Shaping a nanobody against a teleost C2 domain

The surface this nanobody covers is mostly beta strand, with loops at its margins. It belongs to a C2 domain-containing protein from teleost fish and offers a mixture of hydrophobic side chains, charges and exposed backbone. Every structure and binding outcome here is computed, with no measured affinity behind it.

Target sequence: MNNNNMAALVPEIRGLHVDEDESRILRVKVIAGIGLAKKDILGASDPYTRLSLYDPVTGELVSLQTKTIKKTLDPKWNEEFYFKVHPRKHRLLLEVFDENRLVSVFSTL

Starting nanobody: QVQLVESGGGLVQVGGSLRLSCVVSGSISNSYLIGWYRQAPGKRREMVADIYSTGTAYYAGSVKGRFTISRDNAKKTSYLQMNNVKPEDTGVYYCRLIPQGDYWGQGTQVTVSS

Predicted complex (target, then binder):
Amino acid sequence: MNNNNMAALVPEIRGLHVDEDESRILRVKVIAGIGLAKKDILGASDPYTRLSLYDPVTGELVSLQTKTIKKTLDPKWNEEFYFKVHPRKHRLLLEVFDENRLVSVFSTL
Amino acid sequence: QVQLVESGGGLVQVGGSLRLSCVVSGSISNSYLIGWYRQAPGKRREMVADIYSTGTAYYAGSVKGRFTISRDNAKKTSYLQMNNVKPEDTGVYYCRLIPQGDYWGQGTQVTVSS
Repeated sequence: MNNNNMAALVPEIRGLHVDEDESRILRVKVIAGIGLAKKDILGASDPYTRLSLYDPVTGELVSLQTKTIKKTLDPKWNEEFYFKVHPRKHRLLLEVFDENRLVSVFSTL
Repeated sequence: QVQLVESGGGLVQVGGSLRLSCVVSGSISNSYLIGWYRQAPGKRREMVADIYSTGTAYYAGSVKGRFTISRDNAKKTSYLQMNNVKPEDTGVYYCRLIPQGDYWGQGTQVTVSS
């Protein structure tokens, strides 16, 4: 799979909130994929986006995902997700899958 | 439109157990976290535990190993099981929807007595 070919994951990442216990809240809106690479010949693309919060030292903390939208290369998920984070310790990875095929990647933090 | 109602507070003896419930009314998505906080008189409100819709949970160090947070997404309910309670656990317990800081319950009093 090639990130540069097609995959356009359009996240909207809004700022962190200072919680009363001094944690930070990261809001991530997964808006759409645009022009995702088609799987093979006859396959309908059924994409979903997986969001993984992890610490590079200790591994994955939590994983959430959008609903799967059937038969599209231009999914419009418009789903919001919230993570309690330590911004300089944690990383957030977004991966667009069509079944088990990774189609696009976006990372932040 | 969104309301949280805590219940299950009361008097409990040191070393005893108590289970708190938080029922959320209104429309919420599975992307929200539910948190439990507590406040003793004269102290600032502190985090106790929070939980993702997946069941992944985090605890304050002072309660880890003694308290267990859970949630039932179908019932829009979170539970805080408090075991082996200590006098320091006395306070008003609140539940909260994260990310919205103003969605708090009214609180339920827990008093730990010897």

Residues are numbered sequentially along each chain, not by an antibody scheme. In the binder's CDR1, Ser31 hydrogen-bonds to the backbone of target Glu80 and touches target Phe81, while Leu33 rests on target Tyr82. In CDR2, Asp50 pairs with target Lys84, Thr56 meets target Val62, and Tyr52 lies against target Val62 and Phe83 while hydrogen-bonding to the Lys84 backbone. In CDR3, Ile98 and Pro99 cover target Ile25 and Tyr82, respectively. Binder Tyr37 and Arg96 both engage target Asp19. Each candidate carries several swaps in the parent sequence, the best binder so far.

Introduced into the binder, Asn30 to Ser and Pro99 to Gln improve predicted affinity. Position 30 has no stable contact before or after. Gln99 replaces proline's packing with a backbone hydrogen bond to target Tyr82, plausibly because it has the amide hydrogen that proline lacks. Binder Tyr37, Tyr58 and Gln100 also gain hydrogen bonds, although Leu33 loosens. This candidate becomes the parent sequence.

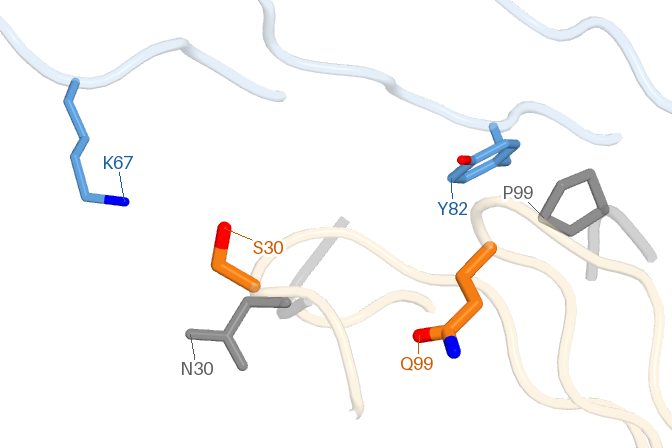
Pro99 to Gln and Asn30 to Ser near target Lys67 and Tyr82, with old side chains gray, new ones orange and target residues blue. The close-ups each come from a single predicted structure, whose polar contacts are dashed; some don't hold up in repeat predictions, and the text doesn't count them.

The binder bearing Tyr52 to Ile, Arg96 to Lys and Ile98 to Trp is predicted to stick far worse than the parent sequence. It cannot be placed reliably on the target. Isoleucine lacks tyrosine's ring and hydroxyl, and tryptophan may crowd target Ile25 and Tyr82.

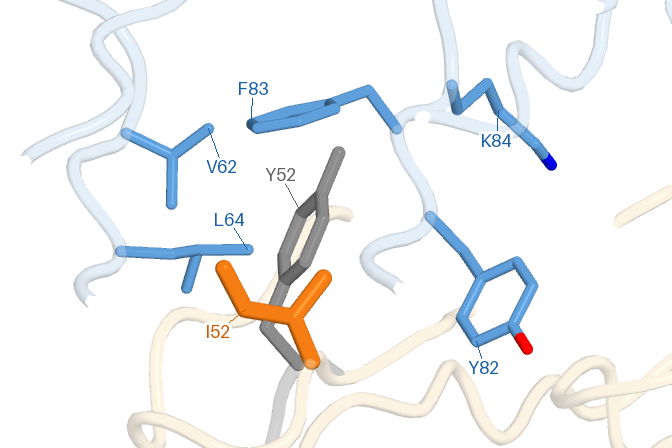
Tyr52 to Ile, overlaid on the earlier pose beside target Val62, Phe83 and Lys84.

Benchmarked against the parent sequence, the candidate with Leu33 to Val, Tyr52 to Thr and Gln100 to Pro ranks far lower for predicted binding. Its placement is uncertain. Threonine probably cannot span target Val62, Phe83 and Lys84, and proline may disturb the backbone bond from binder position 100 to target Tyr82.

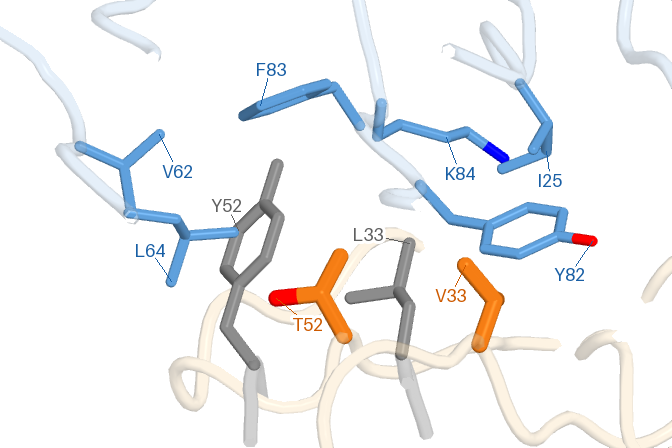
Tyr52 to Thr and Leu33 to Val with target Ile25, Val62, Tyr82 and Phe83.

The candidate with Asp50 to Leu, Thr56 to Val and Tyr58 to Asp is predicted to be affinity-enhancing. The salt bridge to target Lys84 moves from binder position 50 to 58, while Leu50 lies along that lysine, an arrangement suited to its hydrocarbon stem and charged tip. Val56 gives target Val62 a fully nonpolar partner. Binder Leu33 and Met47 gain packing, whereas Tyr37 loses its bond to target Lys84 and Arg96 its bridge to target Asp19. All three swaps are carried forward.

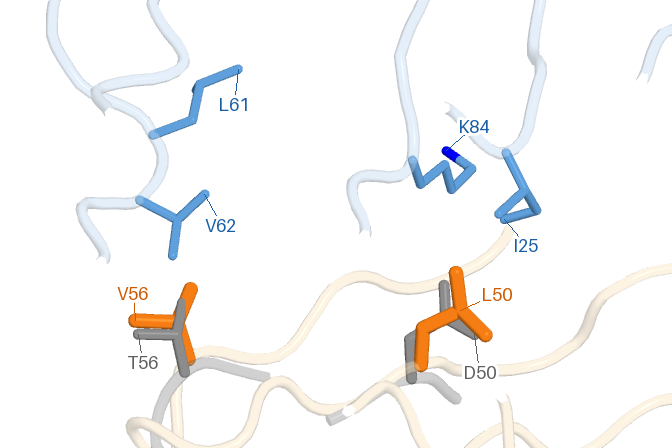
Asp50 to Leu and Thr56 to Val with target Leu61, Val62 and Lys84.

Tyr52 to Phe and Asp58 to Met on the binder send computed binding sharply down from the parent sequence. No dependable complex emerges. The swaps remove a hydroxyl and a negative charge, so both positions probably lose their polar hold on target Lys84.

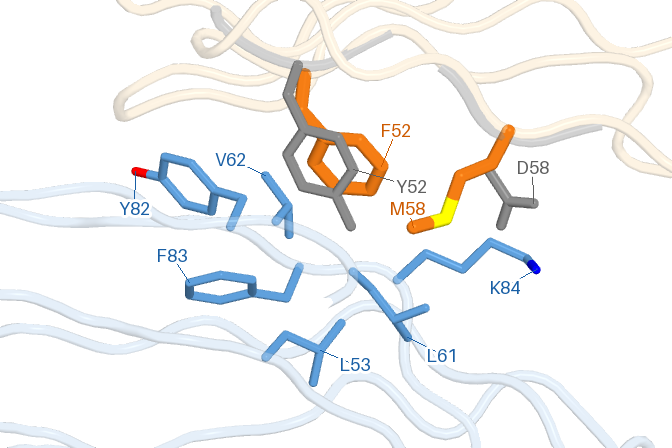
Tyr52 to Phe and Asp58 to Met, overlaid on the earlier pose beside target Val62, Phe83 and Lys84.

Consider Leu33 to Ile, Asp58 to Tyr and Ile98 to Leu. Together they hurt predicted binding. Ile33 keeps leucine's contacts, but Tyr58 only leans on target Lys84, without a salt bridge, and Leu98 holds target Tyr82 while releasing Ile25. Binder Ser31 and Gln99 also lose hydrogen bonds, and new packing elsewhere apparently does not compensate.

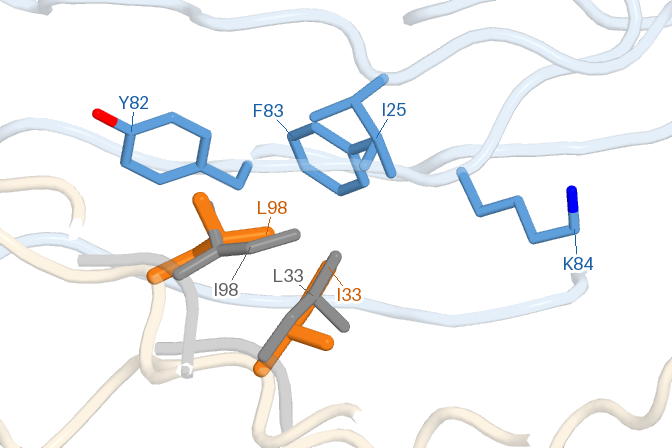
Leu33 to Ile and Ile98 to Leu with target Ile25, Tyr82 and Phe83.

Introduced together, Asp58 to Tyr, Ile98 to Val and Gln99 to Ser severely compromise predicted affinity. With no trustworthy structure, the cause is unclear. Tyrosine cannot supply the charge that paired with target Lys84, and valine offers less surface to target Ile25 and Tyr82.

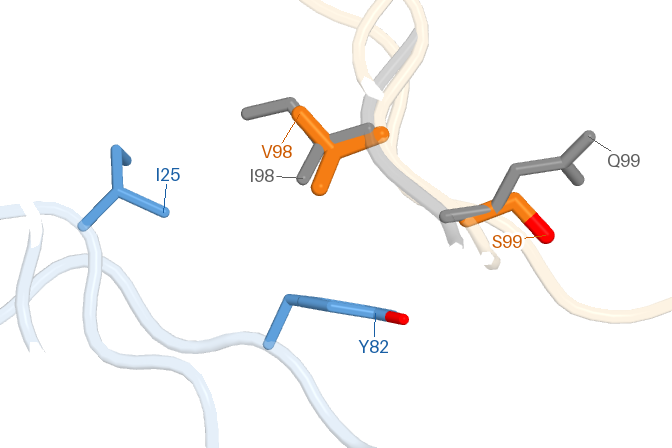
Ile98 to Val and Gln99 to Ser, overlaid on the earlier pose beside target Ile25 and Tyr82.

The binder bearing Ser30 to Arg, Tyr32 to Phe and Ile98 to Leu is expected to stick better than the parent sequence. Where serine made no lasting contact, Arg30 reaches three target residues, bonding to the Gln65 backbone, lying against Lys67 and forming a salt bridge with Glu79. Phe32 has no stable partner, Leu98 again releases target Ile25, and binder Ser31 and Gln100 lose hydrogen bonds. Arginine's new reach may offset these losses, though no candidate isolates it. All three swaps enter the parent sequence.

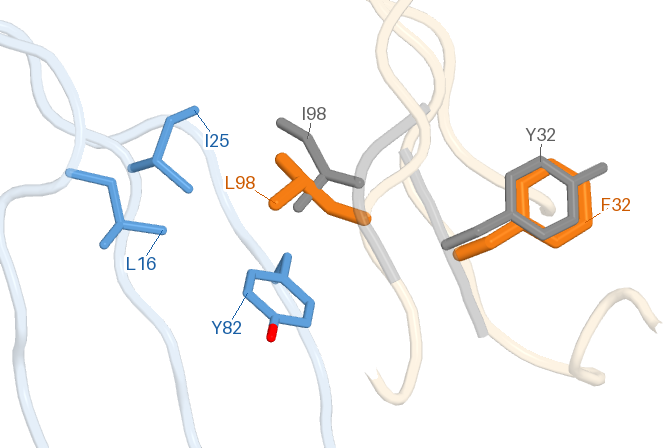
Ile98 to Leu and Tyr32 to Phe with target Leu16, Ile25 and Tyr82.

Set against this parent sequence, the candidate with Ser31 to Tyr and Tyr52 to Trp ranks far lower for modelled binding. No convincing pose is found. Both swaps add bulk where the binder already meets target Phe81 and Phe83, so crowding is a possible cause.

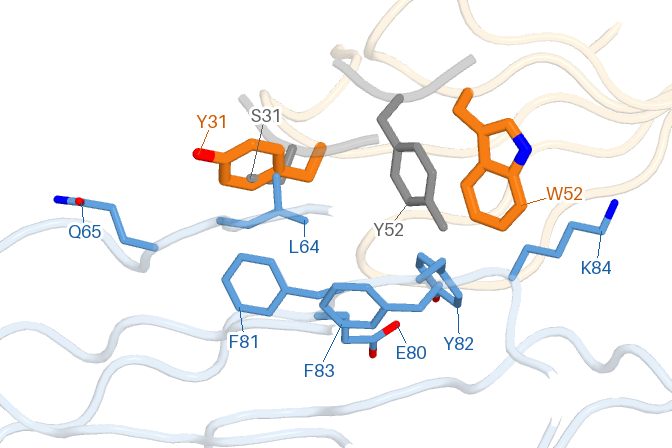
Tyr52 to Trp and Ser31 to Tyr with target Phe81, Tyr82 and Phe83.

The pair Arg96 to Tyr and Leu98 to Arg is computed to be strongly affinity-lowering. The new contacts cannot be read with confidence. Arg96 was only grazing the target, while Leu98 sat on target Tyr82, where a charged replacement may be costly to bury.

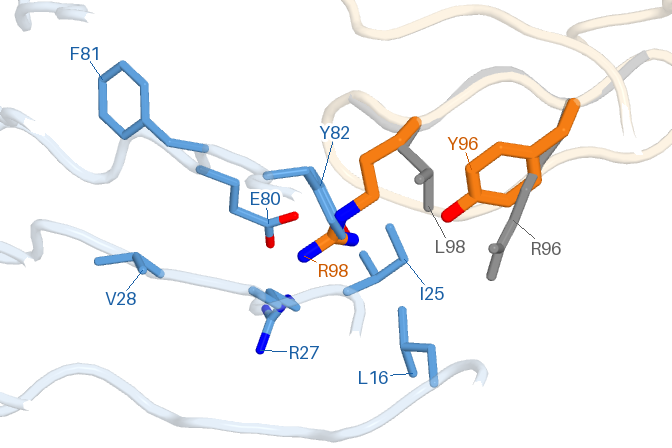
Leu98 to Arg and Arg96 to Tyr, overlaid on the earlier pose beside target Ile25, Arg27 and Tyr82.

With Arg30 to Lys, Tyr59 to Ser and Gly101 to Ala on the binder, predicted binding is down. Lys30 keeps the charge but none of arginine's contacts, suggesting that the reach and hydrogen bonding of the guanidinium group matter. Binder positions 59 and 101 make at most glancing contact before and after.

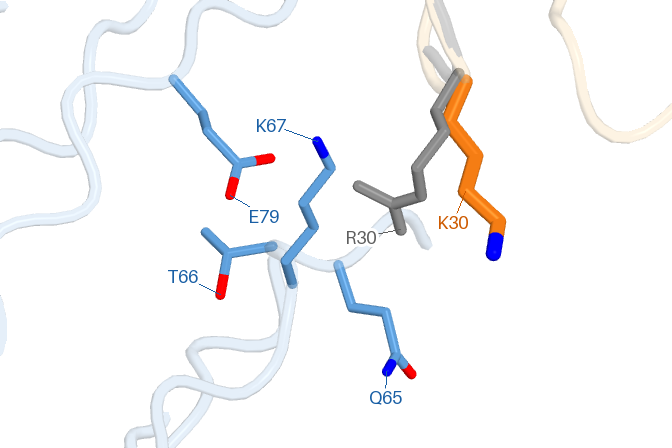
Arg30 to Lys with target Gln65, Lys67 and Glu79.

Take Ser31 to Arg, Tyr59 to Asp and Gly101 to Thr. They greatly hurt predicted binding. Yet Arg31 retains target Phe81 and adds a bond to the target's Gln65 backbone and a salt bridge to its Glu79, while the other two positions stay marginal. The contacts do not explain this result.

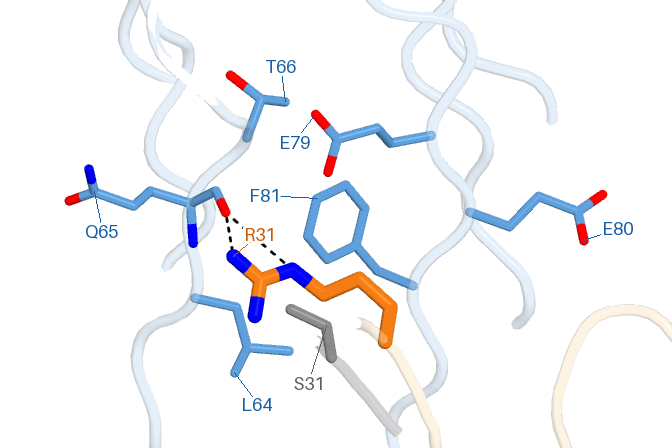
Ser31 to Arg with target Gln65, Glu79 and Phe81.

Placed in the binder, Arg30 to Lys, Ser31 to Gly and Arg96 to Lys give a much weaker predicted affinity. The pose shifts, neither lysine finds a stable partner, and Gly31 merely brushes target Phe81. CDR1 appears to lose much of its grip, perhaps aided by glycine's flexibility.

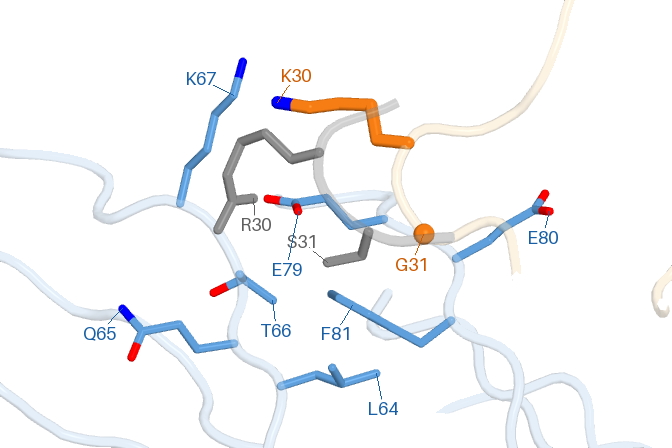
Ser31 to Gly and Arg30 to Lys with target Gln65, Glu79 and Phe81.

The binder bearing Tyr52 to Trp and Gln99 to Asn is modelled as sticking far worse than the parent sequence. It adopts a different pose. Trp52 touches target Ile25, Tyr82, Phe83 and Lys84 but gives up Val62 and the Lys84 backbone bond. Asn99 meets target Leu64 and bonds to the Tyr82 backbone. Broader packing seemingly cannot replace the earlier fit.

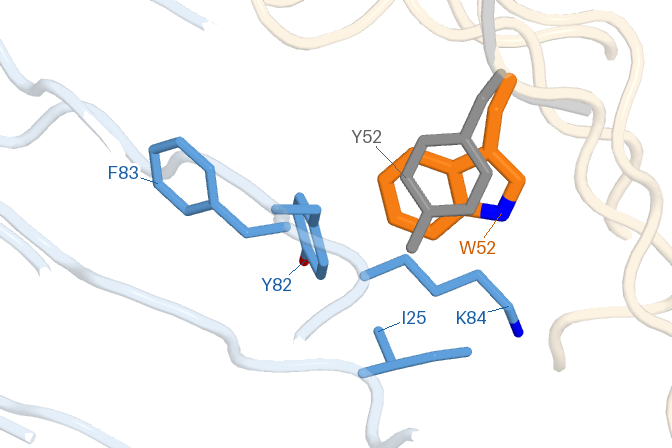
Tyr52 to Trp, with the old binder overlaid on the new pose beside target Ile25, Tyr82, Phe83 and Lys84.

Compared with the parent sequence, the candidate with Arg96 to Ser and Asp102 to Asn ranks lower for predicted binding. Ser96 loses arginine's faint contact with target Leu16, His17 and Ile25, while Asn102 begins to graze target Leu16. Such small changes offer no clear explanation.

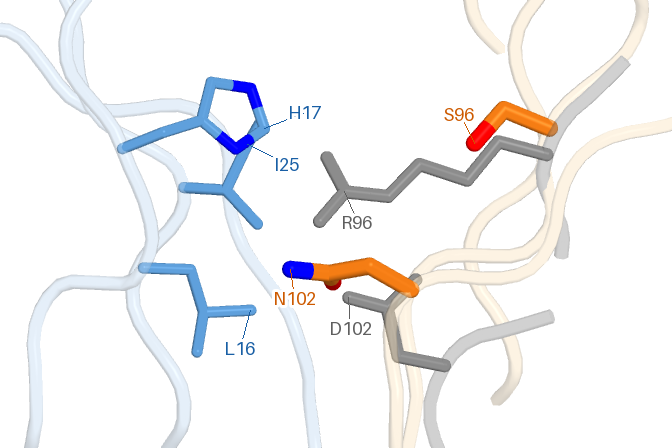
Asp102 to Asn and Arg96 to Ser with target Leu16, His17 and Ile25.

The candidate with Tyr52 to Asp, Gln99 to Ile and Gly101 to Leu is predicted to be strongly affinity-lowering. Its position on the target is unresolved. Aspartate would put a short, charged side chain where a ring covered target Val62 and Phe83, probably a poor match.

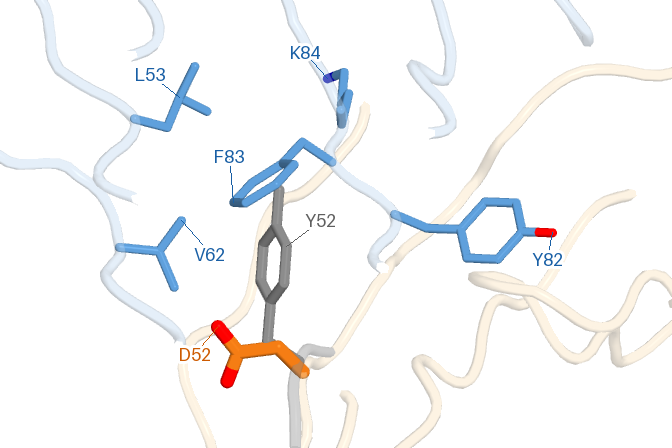
Tyr52 to Asp, overlaid on the earlier pose beside target Val62, Phe83 and Lys84.

The best design overall carries Arg30, Phe32, Leu50, Val56, Asp58, Leu98 and Gln99. Its predicted binding is far better than that of the starting nanobody, and its interface is modelled with moderate confidence.

Final nanobody: QVQLVESGGGLVQVGGSLRLSCVVSGSISRSFLIGWYRQAPGKRREMVALIYSTGVADYAGSVKGRFTISRDNAKKTSYLQMNNVKPEDTGVYYCRLLQQGDYWGQGTQVTVSS

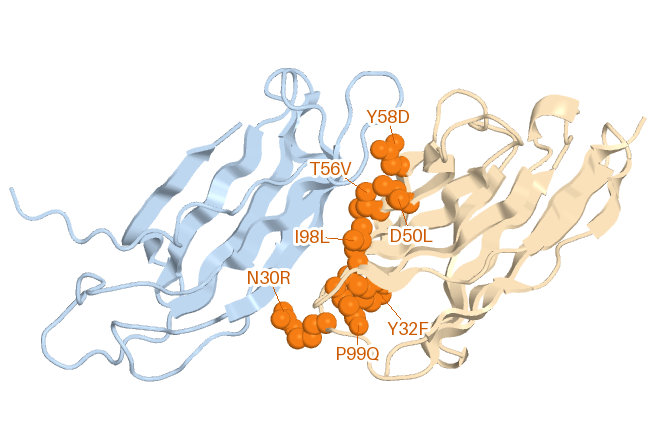
The whole final complex, with the target pale blue, the binder pale orange and side chains that differ from the start as orange spheres.

The predictions favor a binder that grips the target strand from Glu79 to Lys84. At one end they favor arginine at binder position 30, beside a small Ser31. In the middle, aliphatic side chains at binder positions 33 and 98 cover target Tyr82, and position 99 supplies a backbone hydrogen bond. At the other end, binder Tyr52 combines ring packing with a hydrogen bond, Val56 meets target Val62, and nonpolar Met47 and Leu50 join acidic Asp58 around target Lys84.

They disfavor replacing binder Tyr52, even with another aromatic, removing the charge of Asp58, substituting lysine for Arg30, or putting arginine at position 98. Candidates that alter binder Ser31 or Arg96 also consistently fall behind. Because every swap comes with others, each of these preferences remains an inference from combinations.